The target is L-threonylcarbamoyladenylate synthase from Elusimicrobium minutum.

Target sequence: MKTRIFKIEEVTKEIMLQAVNDLKNGAVIIAPTDTVYGIMADALNPQAVKRMCEIKQKPSDVPLQYLASDIKYAKRIALFSPKATLLAEKYWPGPLTIIVPPSKEGKKYLRGFDTLGIRVPKNDFIANLLNAFGGVAAASSANLHSKPVINSQEELIKEFNGKVDYIFTGGQFSSESSTVLSLEPFKIFREGGIKEKDVLNFFAENANIF

Starting minibinder: MEEGILAGLDEETRRRLARRLTRAYFYLAKRFKERGYSTSELREAFVRLMIELFGRDLFINTAVDVFGELNQ

Modelled complex:
């Protein structure tokens, strides 16, 4: 297949709308996030998600993350307890993935799991793409499963050209991945840029201020 | 997550003690702020104490509940 490759600074409104329409029709897209390059597909298109996982070589029993443009879209597909809402308001947009139970609408996204891992990434390009798309995509890091993160656009293109529909290159990346946690029970599954100590202190500090 | 060293008490007693300690902490922190005192050491001590006594889950739940009650 032929991959369309753009630097994000060269993406026009027309190119963005084409990519969004193609995403709605099952395209697999690679784009920069605030942490790493991400690979994404329409979360409600099972064939697109399956293709994305095959390209990444991701086992079917390993859950995906979901990228939302903002907390409003995240709350459409997931139930946010008061503590989850406080945490999202503190850290989103940003490198925090919160594992939450689905809403009625969110049940369509589960793919055989019981919960959804959702993040609102801090990146203008992804935010614009997700807003135009309609809010939520299934996502993972843009590297083969169990292989190192790809930071270089040259390595990204070498690995994924001819395998995905779009590669958008550019952006700025942190040195750390997102933090992944649940709140019922509280558990850190991956500690990234946001440390457990900071989360615990936030609940004590926030309770004082507000 | 550990339920803390008070896991041997019944759940109602654990919840009541956690709430009393959290309300006392909120009162002290408010008084510190009113006088211009830093609350950072008080907060860190409170977090460590609550996790040791009750575990992370009850600490977080209690903090959120008490905050909601005092501000609503």
């Amino acid at each position: 297949m032929k991959t369309r490759i753009f630097k994000i600074e060269e993406v026009t409104k027309e190119i963005m709308l084409q990519a969004v329409n193609d995403l709605k029709n099952g395209a697999v897209i690679i784009a920069p996030t605030d942490t790493v390059y991400g690979i994404m597909a329409d979360a409600l298109n099972p064939q697109a998600v399956k293709r994305m996982c095959e390209i990444k070589q991701k086992p079917s029993d390993v859950p995906l993350q979901y990228l939302a443009s903002d907390i409003k879209y995240a709350k459409r597909i997931a139930l946010f307890s008061p503590k989850a809402t406080l945490l999202a308001e503190k850290y989103w947009p940003g490198p925090l993935t919160i594992i939450v139970p689905p809403s009625k609408e969110g049940k369509k996204y589960l793919r055989g799991f019981d919960t959804l891992g959702i993040r609102v990434p801090k990146n203008d390009f992804i935010a614009n793409l997700l807003n135009a798309f309609g809010g939520v995509a299934a996502a993972s890091s843009a590297n083969l499963h169990s292989k190192p993160v790809i930071n270089s656009q040259e390595e990204l293109i070498k690995e994924f050209n001819g395998k995905v529909d779009y590669i958008f290159t550019g952006g700025q990346f942190s040195s750390e991945s997102s933090t992944v946690l649940s709140l019922e029970p509280f558990k850190i599954f991956r500690e990234g840029g946001i440390k457990e100590k900071d989360v615990l202190n936030f609940f004590a500090e926030n309770a004082n201020i507000f | 997550m550990e339920e803390g060293i008070l896991a041997g008490l019944d759940e109602e007693t654990r919840r009541r003690l956690a709430r009393r300690l959290t309300r006392a902490y909120f009162y002290l922190a408010k008084r510190f702020k009113e006088r211009g005192y830093s609350t950072s050491e008080l907060r860190e001590a409170f977090v460590r104490l609550m996790i040791e006594l009750f575990g992370r889950d009850l600490f977080i739940n209690t903090a959120v509940d008490v905050f909601g009650e005092l501000n609503q």

All structures and outcomes here come from a structural model, so they are plausible predictions that no measurement has confirmed.

Q: The first trial is E44L/R56L/F67L. The binder's E44 grazes target K197 and N201, its R56 meets F186 and forms a salt bridge with E196, and its F67 rests on N206, A207 and F210. What do leucines do here?

A: The variant comes out about level in the prediction, in a different pose. L44 settles against K197 and N201, L56 against K83, F186 and F203, and L67 against N208. New nonpolar contact may offset the lost salt bridge. The starting sequence remains the working design.

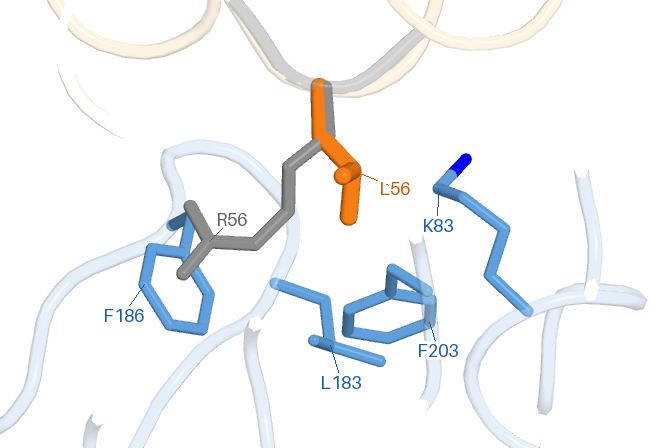
R56L near target K83, L183, F186 and F203, with the old binder overlaid on the new pose (old side chain gray, new orange, target residues blue). The close-ups each come from a single predicted structure, whose polar contacts are dashed; a bond that most other predictions lack is treated as absent in the text.

Q: The binder's I51, in its second helix, leans on target L200. How does I51F fare?

A: It falls far behind in the prediction, and the model cannot place it reliably. A rigid aromatic ring is probably too bulky for the space beside L200.

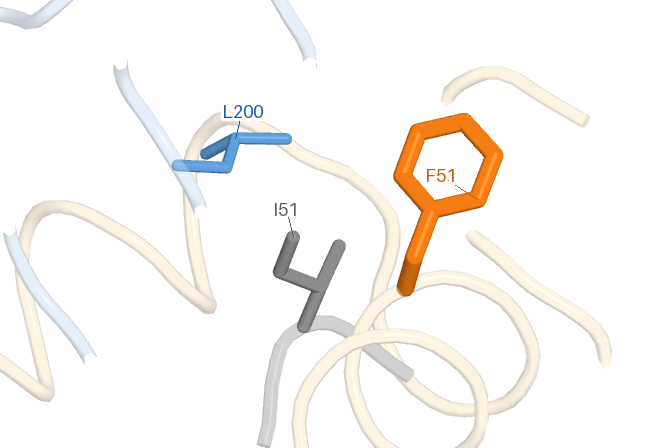
I51F beside target L200.

Q: On the same helix, F46 covers target A204. What follows from F46I?

A: This swap comes out far behind, with no dependable pose. Alanine offers only a methyl group, so the shorter isoleucine may fail to reach it, or may leave a gap between the binder's own helices.

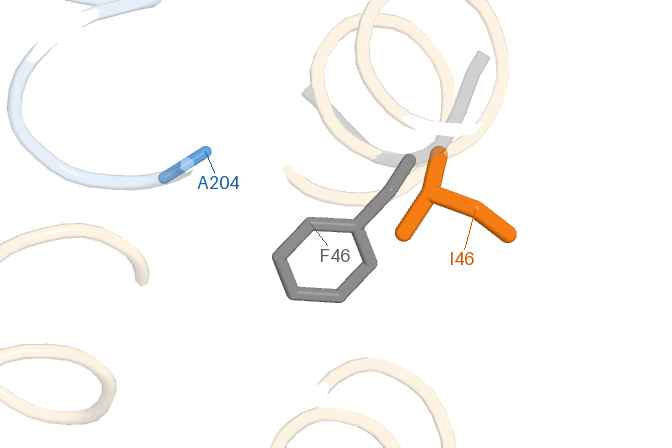
F46I near target A204, overlaid on the earlier pose.

Q: Next is F46I/I60A/V64L. Besides F46 on target A204, this changes two third-helix residues: I60, against target K83, F186, L200 and F203, and V64, against P82, K83, L86 and F203. What happens?

A: The prediction puts it far behind and leaves its placement uncertain. Alanine would remove much of a central hydrophobic contact, but F46I is damaging enough alone that the other swaps cannot be judged.

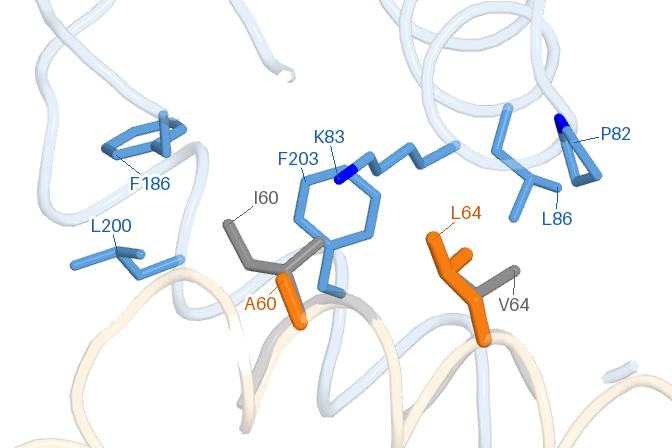
V64L and I60A among target P82, K83, L86, F186, L200 and F203, overlaid on the earlier pose.

Q: What about F26I/R43H/A63F? The binder's F26 touches target A207, R43 lies along N201, A204 and E205, and A63 just reaches F203.

A: It lands far behind, without a trustworthy pose. Shorter side chains at 26 and 43 may lose contact, while a ring at 63 may crowd F203.

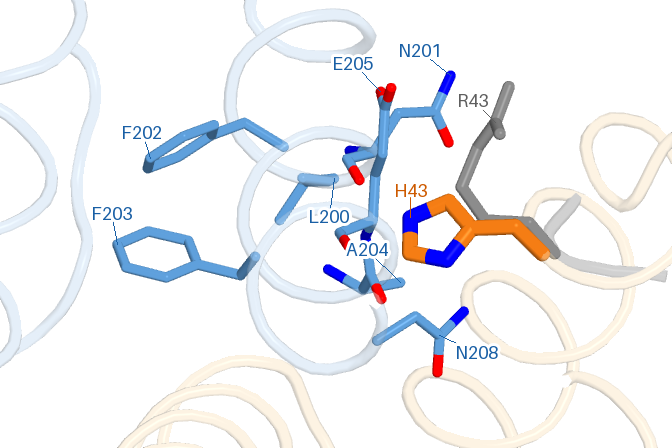
R43H near target N201, A204, E205 and N208, overlaid on the earlier pose.

Q: R43K/E44F/A63I replaces that same arginine, along with the binder residues that brush target K197 and N201 (E44) and F203 (A63). How does it compare?

A: It too comes out far behind, and no binding position is clear. Lysine keeps the charge at 43, so added bulk at 44 or 63 is a plausible, unisolated cause.

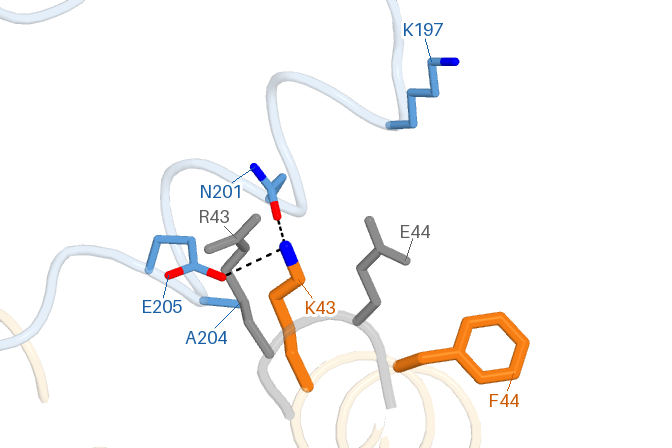
R43K and E44F near target K197, N201, A204 and E205.

Q: The binder's I60 and V64 share the patch around target F203, and its N61 hydrogen-bonds to K83. What does I60M/N61F/V64R do?

A: The variant trails far behind in the prediction, with no settled pose. Phenylalanine cannot make the hydrogen bond, and arginine would bring positive charge into a largely nonpolar site beside K83. Either could matter.

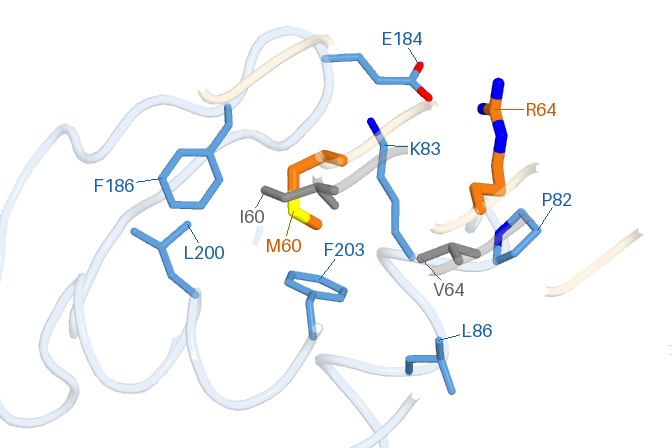
I60M and V64R among target K83, L86, F186, L200 and F203, overlaid on the earlier pose.

Q: F26L/E44L/V64A alters the binder's contact with target A207, its light touch on K197 and N201, and its contact with P82, K83, L86 and F203, respectively. What results?

A: It comes out far behind and cannot be docked with confidence. Since E44L was tolerated in the first trial, albeit in another pose, suspicion falls more on the smaller side chains at 26 and 64.

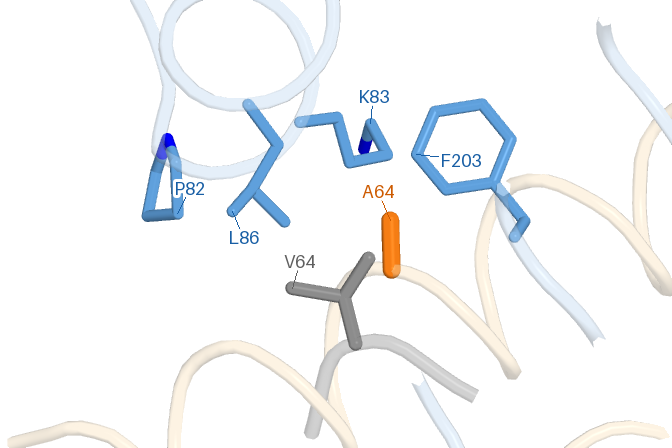
V64A beside target P82, K83, L86 and F203.

Q: In R43Y/F46Y/I60F, the binder's R43 and F46 both border target A204, while I60 sits among K83, F186, L200 and F203. How do the new rings fare?

A: They come out far behind, their placement unresolved. Phenylalanine may overfill the site at 60, or a hydroxyl at 46 may be buried without a partner.

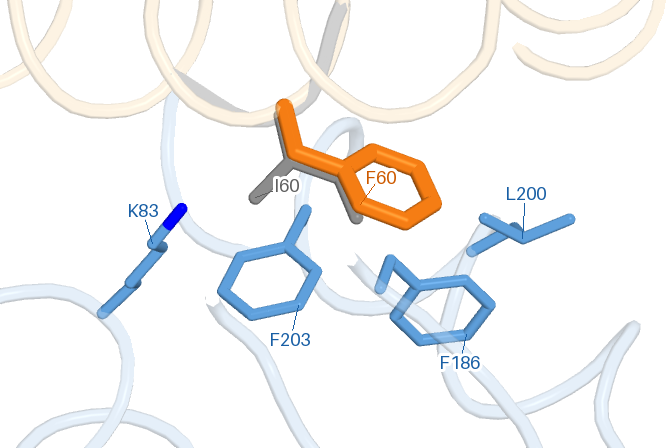
I60F among target K83, F186, L200 and F203, overlaid on the earlier pose.

Q: K33E/I60F/N61Q pairs that swap at 60 with changes to the binder's K33, which skims target N208, and N61, the partner of K83. What is the outcome?

A: The prediction ranks it far behind, again with no reliable pose. Both I60F variants fare badly, which fits a site too tight for a ring, though neither tests that swap alone.

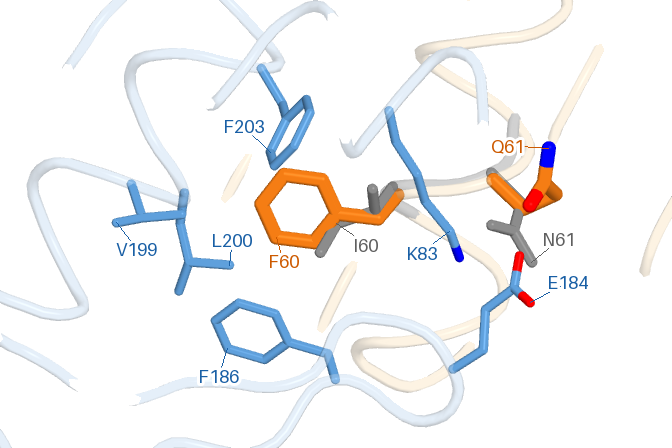
I60F and N61Q near target K83, F186, L200 and F203, overlaid on the earlier pose.

Q: What comes of K30R/K33R/I51V? The binder's K30 has no consistent partner, K33 skims target N208, and I51 leans on L200.

A: This combination comes out ahead in the prediction and becomes the working design. R30 reaches F210, R33 sits more fully against N208, and the binder's F67 gains I209, while V51 only brushes L200. Arginine's length and flat tip may suit this end of the target, though no swap can be credited separately.

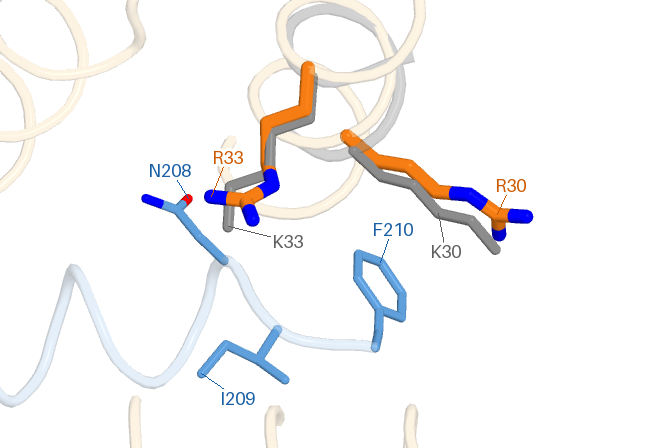
K33R and K30R near target N208, I209 and F210.

Q: The binder's R56 lies against target F186 and E196, forming a salt bridge with the latter. What does R56K change?

A: Lysine comes out ahead and joins the working design. It retains those interactions and adds contact with L200. Its slimmer chain probably fits better between the nonpolar residues while still bringing a positive charge to E196.

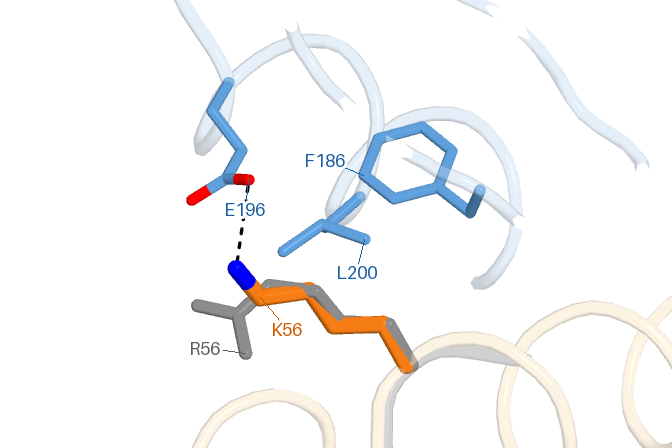
R56K among target F186, E196 and L200.

Q: The binder's R30 now only grazes target F210, A63 grazes F203, and F67 rests on N206 and A207. How does R30Y/A63D/F67D do?

A: It drops far behind in the prediction, with no credible pose. The aspartates would put charges against a mostly nonpolar surface, where shedding their water is likely to be costly.

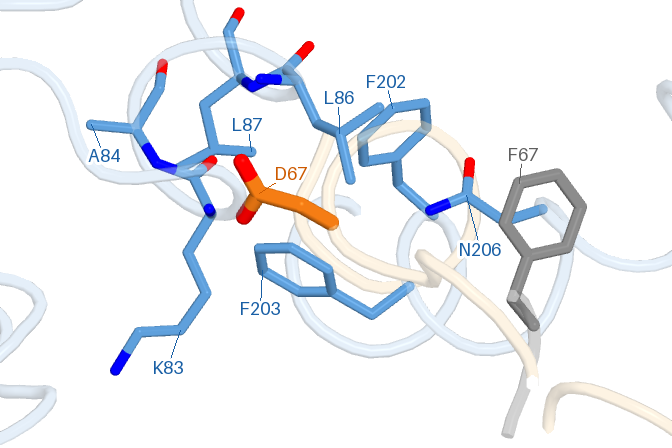
F67D with target K83, L86, F203 and N206, overlaid on the earlier pose.

Q: V47T/A63M/F67Y changes the binder's V47, which touches target L200, together with A63 near F203 and F67 on N206 and A207. Where does it land?

A: It comes out behind. T47 keeps L200 and hydrogen-bonds to N201, M63 presses on F203, Y67 adds I209, and the binder's F26 gains F210. However, F46 loses target A204 and V64 loses L86, suggesting that the additions disturb more valuable contacts.

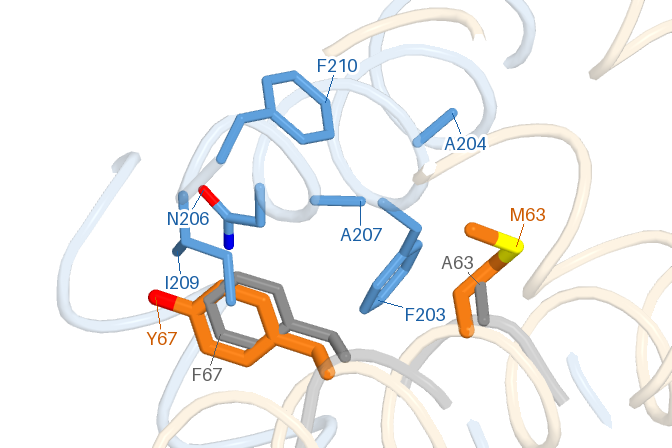
F67Y and A63M near target F203, N206, A207 and I209.

Q: The binder's R43 runs along target N201, A204 and E205. What does R43M do?

A: The prediction is about level, so the working design keeps arginine. Methionine touches the same residues, although the binder's F59 loses A204. A long, flexible chain seems to matter more here than charge.

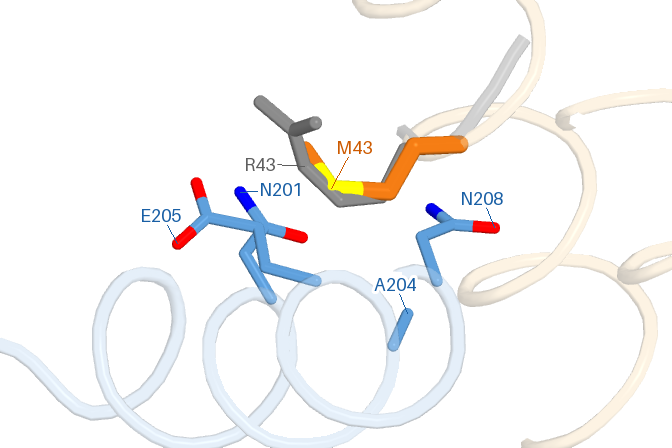
R43M near target N201, A204, E205 and N208.

Q: And A29F/K56Y/F59L? The binder's A29 is in slight contact with target N208, K56 meets F186 and L200 and pairs with E196, and F59 covers L200 and A204.

A: This variant finishes far behind, its pose in doubt. It gives up the salt bridge and the ring at 59 while adding bulk at 29. The first trial tolerated an uncharged residue at 56, so charge loss may not be the whole explanation.

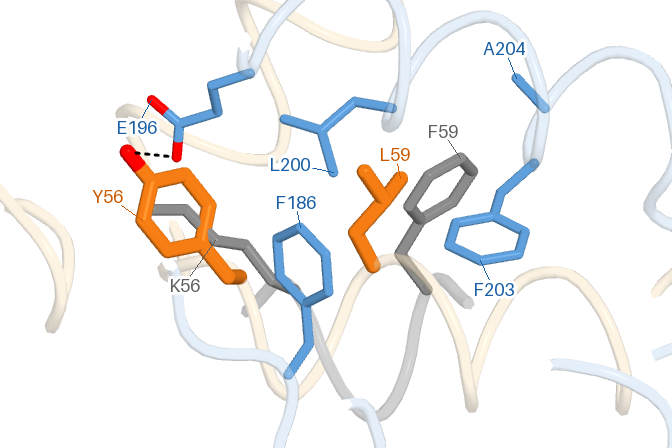
K56Y and F59L near target F186, E196, L200 and A204, overlaid on the earlier pose.

Q: The binder's loop residue T39 has no regular partner, F59 covers target L200 and A204, and N61 hydrogen-bonds to K83. What is the effect of T39Y/F59Y/N61D?

A: It comes out ahead in the prediction, and all three swaps enter the working design. Y59 hydrogen-bonds to the backbone of L200 and A204 while lying against L200 and F203. D61 forms a salt bridge with K83, and Y39 lightly touches E205 and N206. The binder's A63 closes on F203, while F67 loses A207. The new polar links probably help, but their shares are unknown.

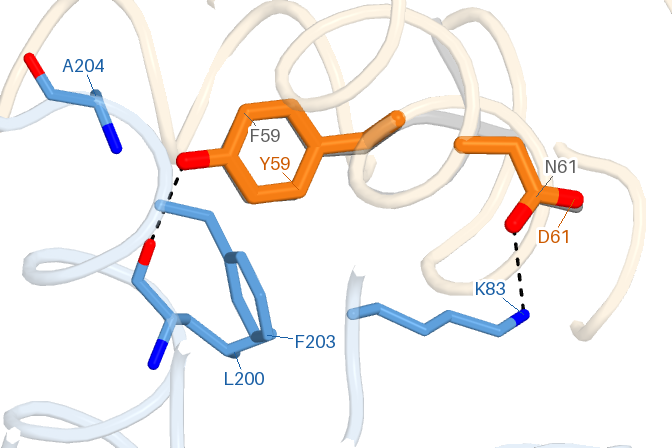
F59Y and N61D near target K83, L200, F203 and A204.

Q: The binder's D65 makes no lasting contact with the target. What happens with D65E?

A: It comes out about even and is not kept. Glutamate finds no steady partner either, which likely explains the lack of effect.

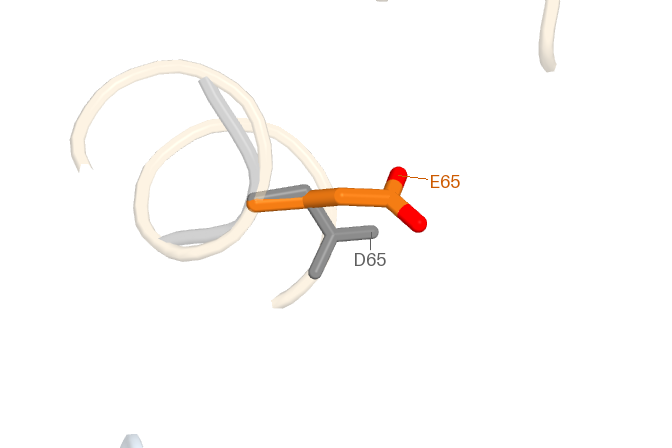
D65E, with no target residue close enough to draw.

The best design overall carries K30R/K33R/T39Y/I51V/R56K/F59Y/N61D. It comes out far ahead of the start in the prediction, and its modelled interface is confident.

Final sequence: MEEGILAGLDEETRRRLARRLTRAYFYLARRFRERGYSYSELREAFVRLMVELFGKDLYIDTAVDVFGELNQ

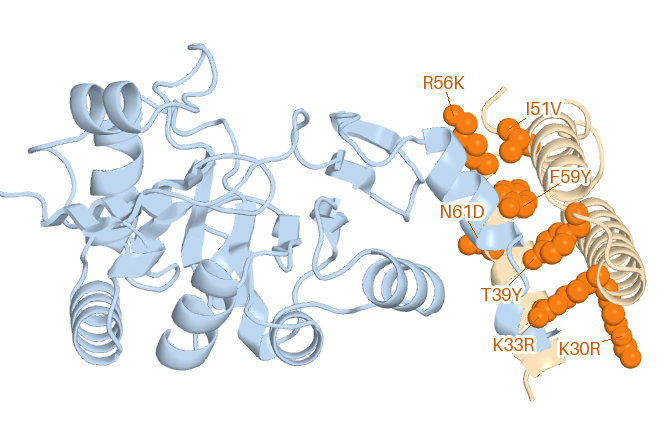
The final complex, with the target pale blue, the binder pale orange and the changed side chains as orange spheres.

The predictions favor a binder whose third helix covers the target's L86, F186, L200 and F203. Branched hydrophobic residues, I60 and V64, occupy that patch, with a small A63 beside them and Y59 combining ring contact with backbone hydrogen bonds. Complementary charges flank it: K56 for target E196 and D61 for target K83. The binder's D57 also hydrogen-bonds to the backbone of F186.

Elsewhere, the model favors the binder's Y25 and F46 over target A204, a long chain at 43, and modest aliphatic residues at 47 and 51. The binder's F26, R33, F67 and L70 cover the target's end, from N206 to F210. The clearest things to avoid are phenylalanine at 51 and isoleucine at 46. Combined swaps also caution against resizing 60 or 64, enlarging 63, and putting charges at 63, 64 or 67.